Substitutions in a minibinder against a Halomonas SMP-30 domain protein

The target is an SMP-30/Gluconolactonase/LRE-like region domain-containing protein from Halomonas.

Target sequence: MKRLADIGISNGLAFSPDRRWLYHTDSLSRQILRYAFDVGSGTLGKGESWVDLERLGLPGVPDGAAVDSEGCYWSALYGGGRIVRFSSGGELLAEHPVPCPHPTMVAFGGPDLRTLFITTATQHLDAAGKARWPMAGSLLEMKVGVAGLAEPAFGRV

Starting binder: MSEFERALYELFKFIDAFKFTDDDEEARRIAEEFKRYLSENFKDPESPLYKQLVELAREHGLIS

Folding the sequences together gives this model.
């Protein structure tokens, strides 16, 4: 599993909107883990497998992710050529093909937070692969029917 | 982002790097870097925050 080392670490780490859940993508096991988070005490429960791509028959490995305003988890499936959306209960709600095999990260943006930005990689593509997938390595965008979450400002004073 | 949330993001970066490498020496280096991060950023090893970070790190093999 050289994917993370080749492009840096992207672990799909995100809180649910109500902060009752912390999600973490384990690309090597092809699982997304979920930890119960108690906002009042600041404690984190044990991680449990929430979504297992192998059990669901989904291709690739889960990489970067983002949570939308309805509490759904959007995951980039590296090597699977798609973005997938899971409900808060771990049910697969949607699959969105992308024009390359290696989406790496997703983020919501745009003025209404209904644009999903998707990063992609050329890692593990030879010249024939790059010719077949000319959009590989590009930043892609997709309009979506649900808003993301406003990102907190880093280091805000 | 709260101190605990930031610490969790840093911890999982260490965990992912530790689990991704197939070089035992690099893995030991990452584990030592995490221990240094803890000592430099947390003064009270009895705090619930510190204890939770250590417990999570231990669950993932980052510390013994």
């Amino acid at each position: 599993m050289k994917r993370l080392a080749d492009i840096g670490i992207s672990n799909g780490l995100a809180f649910s909107p109500d902060r009752r859940w912390l999600y973490h993508t384990d690309s090597l096991s092809r699982q997304i883990l979920r930890y119960a988070f108690d906002v009042g005490s600041g404690t984190l429960g044990k991680g449990e497998s929430w979504v297992d791509l192998e059990r669901l028959g989904l291709p690739g490995v889960p990489d970067g992710a983002a949570v939308d305003s309805e509490g759904c988890y959007w995951s980039a499936l590296y090597g699977g050529g798609r973005i997938v959306r899971f409900s808060s209960g771990g049910e697969l709600l949607a699959e969105h093909p992308v024009p390359c095999p290696h989406p790496t990260m997703v983020a919501f943006g745009g003025p209404d937070l209904r644009t999903l930005f998707i990063t992609t990689a050329t890692q593990h593509l030879d010249a024939a692969g790059k010719a077949r997938w000319p959009m590989a390595g590009s930043l892609l965008e997709m309009k979506v029917g649900v808003a993301g979450l406003a990102e907190p400002a880093f280091g805000r004073v | 982002m709260s101190e605990f949330e930031r610490a969790l993001y840093e911890l999982f970066k260490f965990i992912d790097a530790f689990k991704f490498t197939d070089d035992d020496e690099e893995a030991r280096r990452i584990a030592e870097e995490f221990k240094r991060y803890l000592s430099e950023n947390f003064k009270d090893p009895e705090s619930p925050l510190y204890k939770q970070l250590v417990e999570l790190a231990r669950e993932h093999g980052l510390i013994s």

All structures here are modelled, and every outcome is a prediction computed from them, not a measurement.

1. L8A and F20M alter the binder's first helix, where Leu8 grazes the target's Leu13, Phe15, Leu22 and Leu44, and Phe20 lies against target Met1, Lys2, Arg3, Ala5 and Leu28. The pair is predicted to be damaging. The model cannot place the variant reliably, and either loss of nonpolar surface could be responsible.

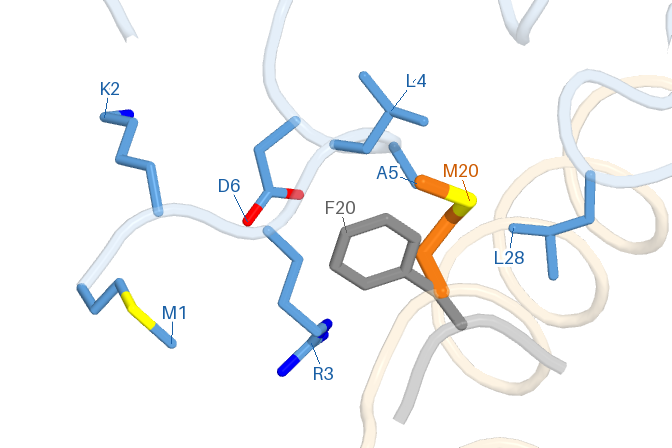
F20M near target Met1, Arg3 and Leu28, with the old side chain gray, the new one orange and target residues blue. These views use one predicted model apiece and draw its polar contacts as dashes; a bond that most other predictions lack is treated as absent in the text.

2. F12N replaces a first-helix ring that rests on the target's Leu13, His24 and Tyr35. Predicted binding is reduced, and no dependable pose emerges. A small polar amide is probably a poor cover for this largely nonpolar patch.

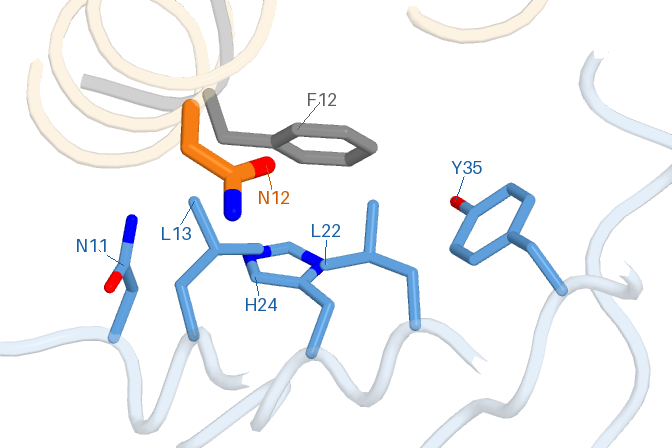
F12N, laid onto the earlier pose, beside target Leu13, His24 and Tyr35.

3. F20M alone removes the ring lying against the target's N-terminal residues and Leu28. It is predicted to be tolerated, but is not kept. Methionine retains only the Leu28 contact, so the others appear dispensable, and suspicion for round 1 falls on L8A.

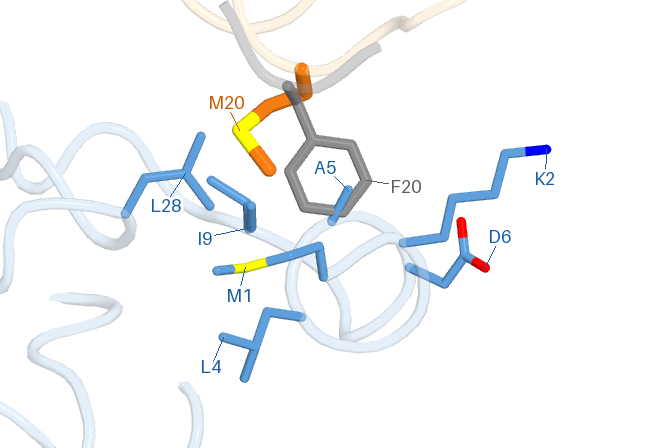
F20M with target Met1, Lys2, Ala5 and Leu28.

4. F20M is paired with F4L, which replaces a first-helix ring touching target Phe37 and Gly42. Predicted binding is essentially unchanged, and the starting design remains the current lead. Leucine reaches the same partners and methionine holds Leu28. The pose shifts, bringing binder Lys13 and Phe14 against target Leu4 and letting binder Asp16 hydrogen-bond to target Ser10, which may offset the smaller side chains.

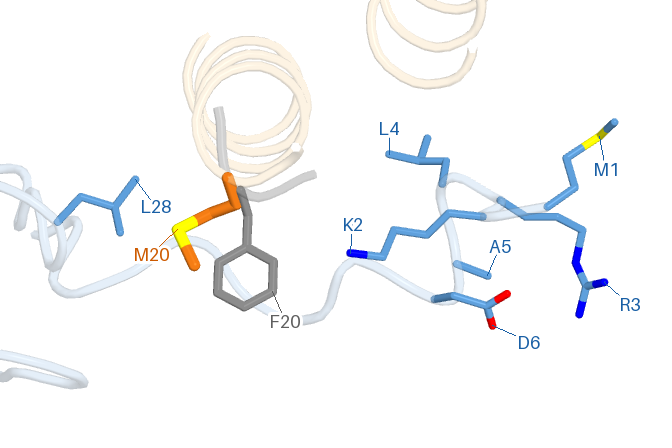
F20M with target Arg3, Leu4 and Leu28.

5. Y9H and F12W exchange two binder rings: Tyr9 touches target Leu13, and Phe12 touches Leu13, His24 and Tyr35. By the model, the variant is less likely to bind, and its placement is uncertain. Tryptophan may be too bulky or histidine too polar, but their effects cannot be separated.

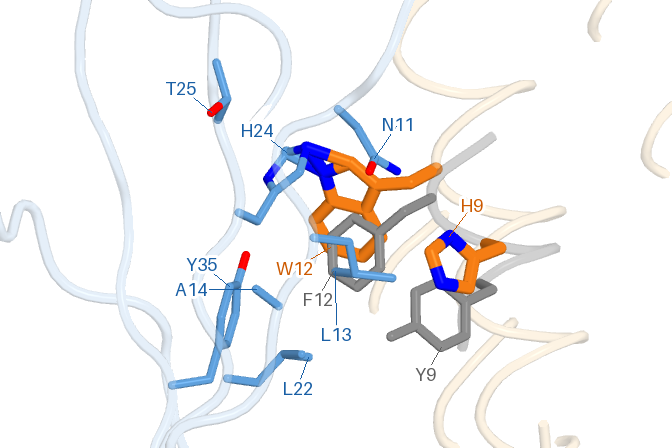
F12W and Y9H around target Leu13, His24 and Tyr35.

6. D16F replaces a first-helix carboxylate that hydrogen-bonds to the target's Asn11 and His24. It is predicted to impair binding, leaving no trustworthy pose. Phenylalanine cannot make those bonds and probably crowds a polar site.

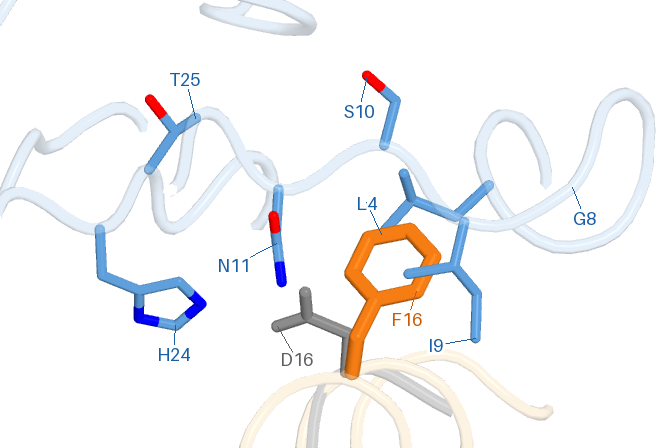
D16F, laid onto the earlier pose, near target Ser10, Asn11 and His24.

7. F14L, in the first helix, and L49V, in the third, shrink residues that have no persistent target contact. Together they are predicted to be advantageous, and the variant becomes the current lead. Neither new residue holds the target, but binder Phe4 gains target Thr43 as binder Gln52 loses it, binder Glu5 reaches target Phe37, and binder Glu26 forms a salt bridge with target Arg3. The helices may settle differently, though neither substitution can be credited alone.

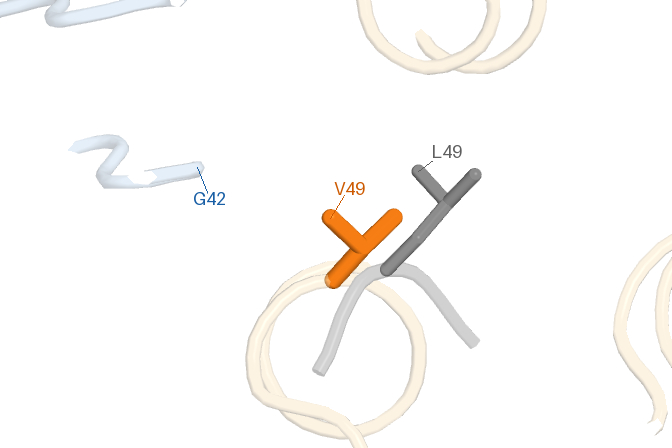
L49V beside target Gly42.

8. D16N turns the binder's carboxylate, here hydrogen-bonded to target His24, into an amide. Predicted binding is sharply reduced, and the model finds no convincing arrangement. Since asparagine is almost the same size, the site likely needs the negative charge or two accepting oxygens, which phenylalanine also lacks.

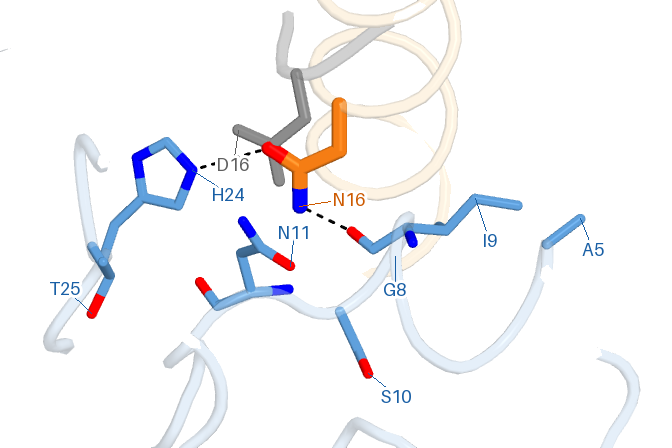
D16N near target Asn11 and His24.

9. F20M is combined with I30L. In the current lead, Phe20 touches only target Leu28, while Ile30, in the second helix, has no stable target partner. The pair is predicted to be harmless, and is not adopted. Neither new residue makes a lasting contact, and the bridge from binder Glu26 to target Arg3 disappears, suggesting that it contributes little.

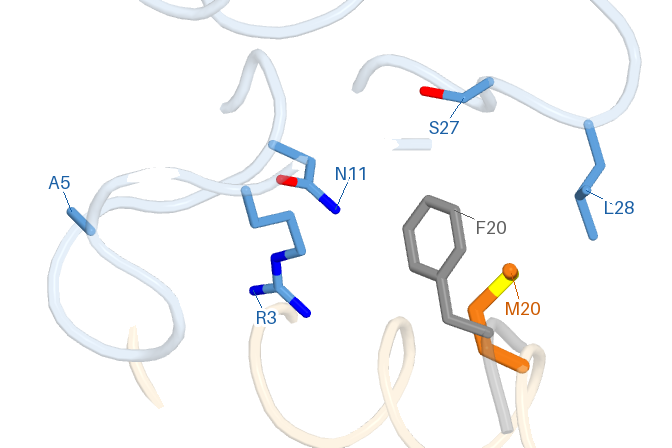
F20M with target Arg3, Ser27 and Leu28.

10. F4L and L8Y act on binder residues that share target Phe37, with Phe4 also meeting Gly42 and Thr43. Predicted binding stays about level, so the current lead stands. Leucine gives up Thr43, while tyrosine contacts Phe37 and Leu44 and hydrogen-bonds to the Gly42 backbone. In the shifted pose, binder Tyr9 gains target Ala14 and the Phe15 backbone, binder Glu5 trades Phe37 for closer contact with Arg19, and the bridge to target Arg3 is lost. Gains and losses may simply cancel.

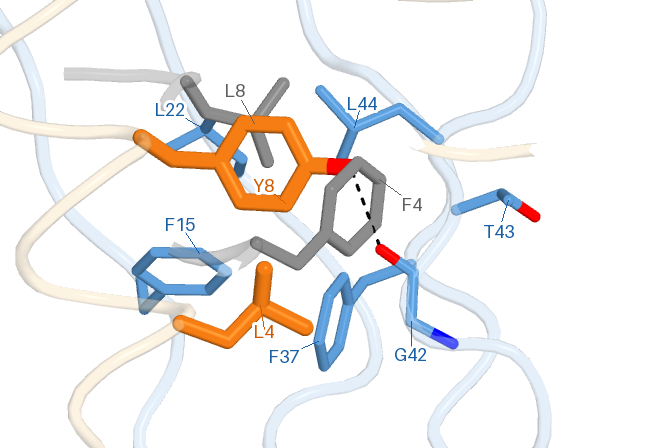
L8Y and F4L with target Phe37, Gly42, Thr43 and Leu44.

11. A17K replaces a first-helix alanine with no regular target contact, and E59Y a third-helix glutamate that brushes target Lys46. The combination is predicted to be severely damaging, and yields no reliable complex. Losing an acid near Lys46 could matter, as could adding a long cation beside binder Asp16.

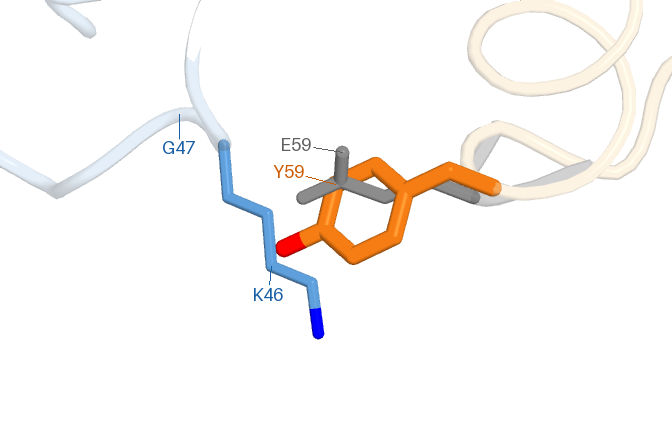
E59Y beside target Lys46 and Gly47.

12. L11V shortens a first-helix residue without a consistent target partner, while F20M removes the ring on target Leu28. This variant is predicted to improve binding and becomes the current lead. Neither new side chain engages the target steadily, and the bridge to target Arg3 is lost, so the contacts do not explain the gain. The earlier neutrality of F20M hints at L11V, which is not tested alone.

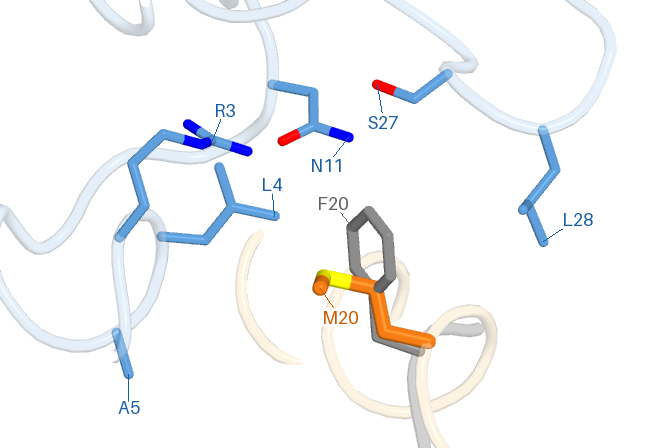
F20M with target Arg3, Ala5 and Leu28.

13. M20F restores the ring where methionine has no lasting contact, and E59K reverses the charge of a glutamate hydrogen-bonded to the target's Gly47 backbone. The result is predicted to be harmful. Phenylalanine touches target Ser27, while lysine only skims Tyr35, Lys46 and Gly47. Because position 20 has mattered little, the lost hydrogen bond and repulsion from Lys46 are the likelier causes.

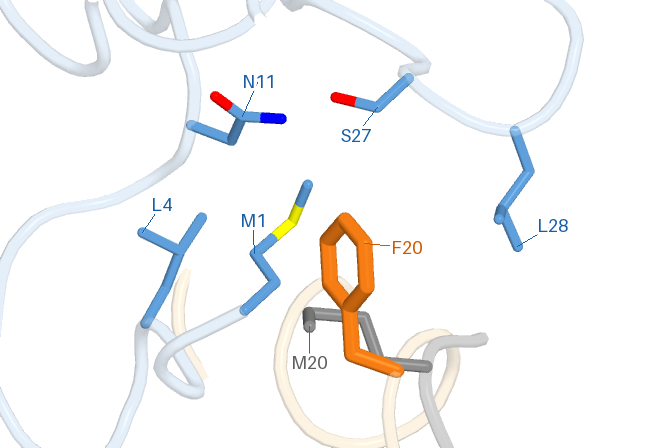
M20F near target Ser27 and Leu28.

14. L8A alone trims the binder leucine that leans on target Phe37. The variant is far less likely to bind, by the model, and has no well-defined pose. Alanine probably leaves a hollow beside target Leu22, Phe37 and Leu44 that leucine or tyrosine can fill. This supports the reading of round 1: a sparsely contacting residue can still matter greatly.

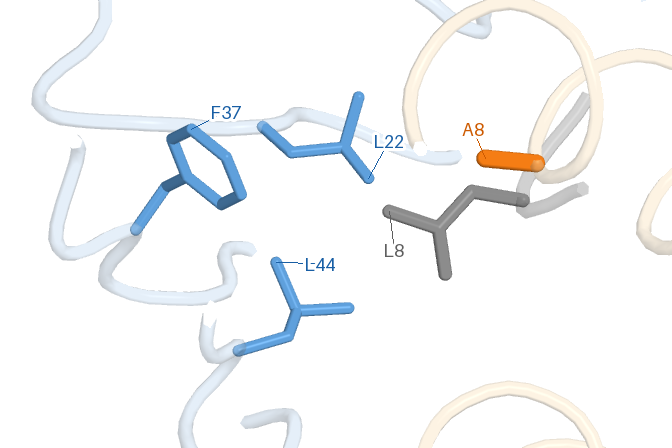
L8A facing target Leu22, Phe37 and Leu44.

15. I30L alone swaps isomers at a second-helix position away from the target. It is predicted to be tolerated, and the current lead is retained. Leucine makes no steady contact either, as expected for a conservative change outside the interface.

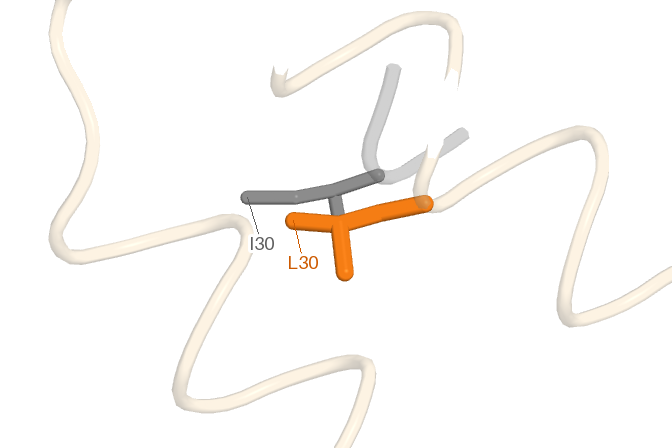
I30L, with no target residue close enough to be drawn.

16. Q52S shortens a third-helix glutamine that hydrogen-bonds to the backbone of target Gly42 and Leu44. Predicted binding is greatly improved, making this the current lead. Serine keeps both bonds as the pose shifts. Binder Leu8 gains target Phe15, binder Phe12 gains Leu22, and binder Pro48 meets Gly42, although binder Asp16 loses a bond to the Asn11 backbone. Making the same bonds from a shorter side chain plausibly draws the helices closer to the target.

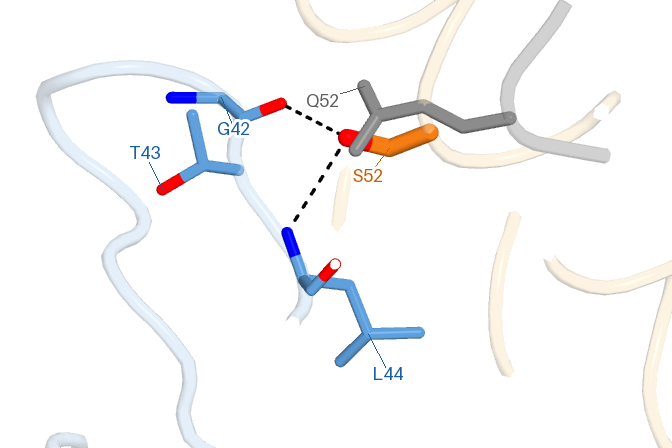
Q52S beside target Gly42, Thr43 and Leu44.

17. D16E lengthens the binder acid bonded to target Asn11 and His24, and E59Y replaces the one that lies along Lys46 and bonds to the Gly47 backbone. The pair is predicted to impair binding severely, with no credible pose. Glutamate may overreach at position 16, but E59Y also appears in round 11, so neither can be singled out.

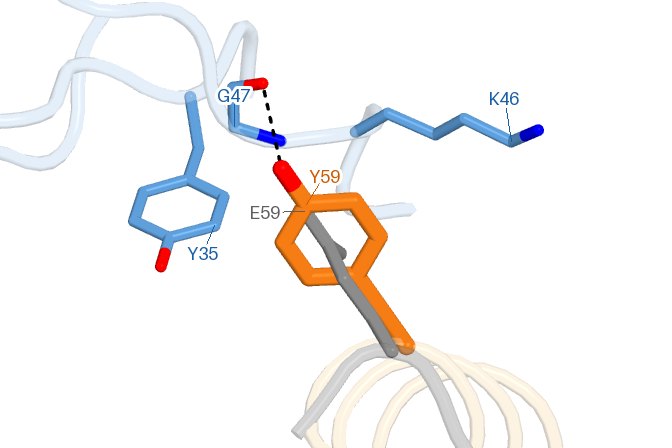
E59Y with target Tyr35, Lys46 and Gly47.

18. F42H changes a binder loop residue that has no sustained contact with the target. Predicted binding is unchanged, and the substitution is not kept. Histidine likewise stays clear of the target, which probably explains the indifference.

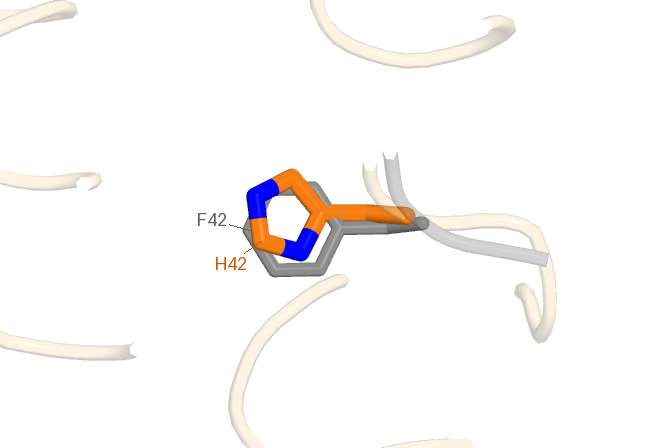
F42H, with no target residue near enough to be shown.

The best design is that of round 16, carrying L11V, F14L, F20M, L49V and Q52S. It has a confidently modelled interface and is predicted to bind far better than the start.

Final binder: MSEFERALYEVFKLIDAFKMTDDDEEARRIAEEFKRYLSENFKDPESPVYKSLVELAREHGLIS

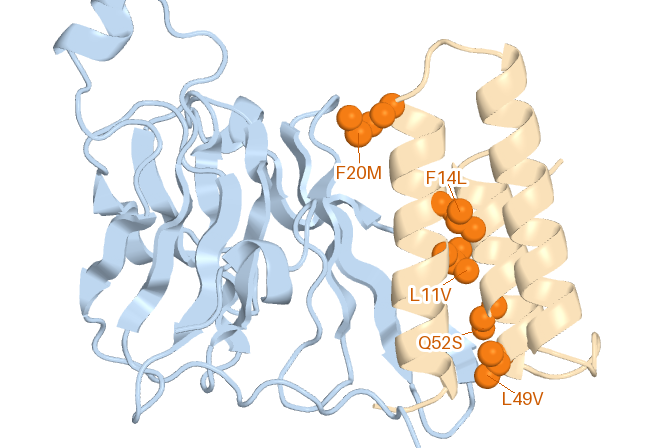
The final complex, with the target pale blue, the binder pale orange and side chains that differ from the start as orange spheres.

The predictions favor a first helix that lays substantial hydrophobic side chains, at binder positions 4, 8, 9 and 12, across the target's Leu13, Phe15, Leu22, Tyr35 and Phe37. Position 4 accepts leucine and position 8 tyrosine in the combinations tried, but alanine at 8 and asparagine at 12 are disfavored. Position 16 is best kept as aspartate, facing target Asn11 and His24, since even its amide fares badly. Binder Glu5 and Lys19 flank these contacts with salt bridges to target Arg19 and Asp26, though neither is tested by substitution.

On the third helix, the predictions favor a short hydrogen-bonding serine at 52 against the backbone of target Gly42 and Leu44, with Pro48 and Val49 close to Gly42. Glutamate is the safest choice at 59, near target Lys46 and Gly47; variants with lysine or tyrosine there all fare worse, though always with a second substitution. Binder positions 20, 30 and 42 tolerate the changes tried, while smaller hydrophobic residues at 11, 14 and 49 accompany predicted gains that may arise indirectly.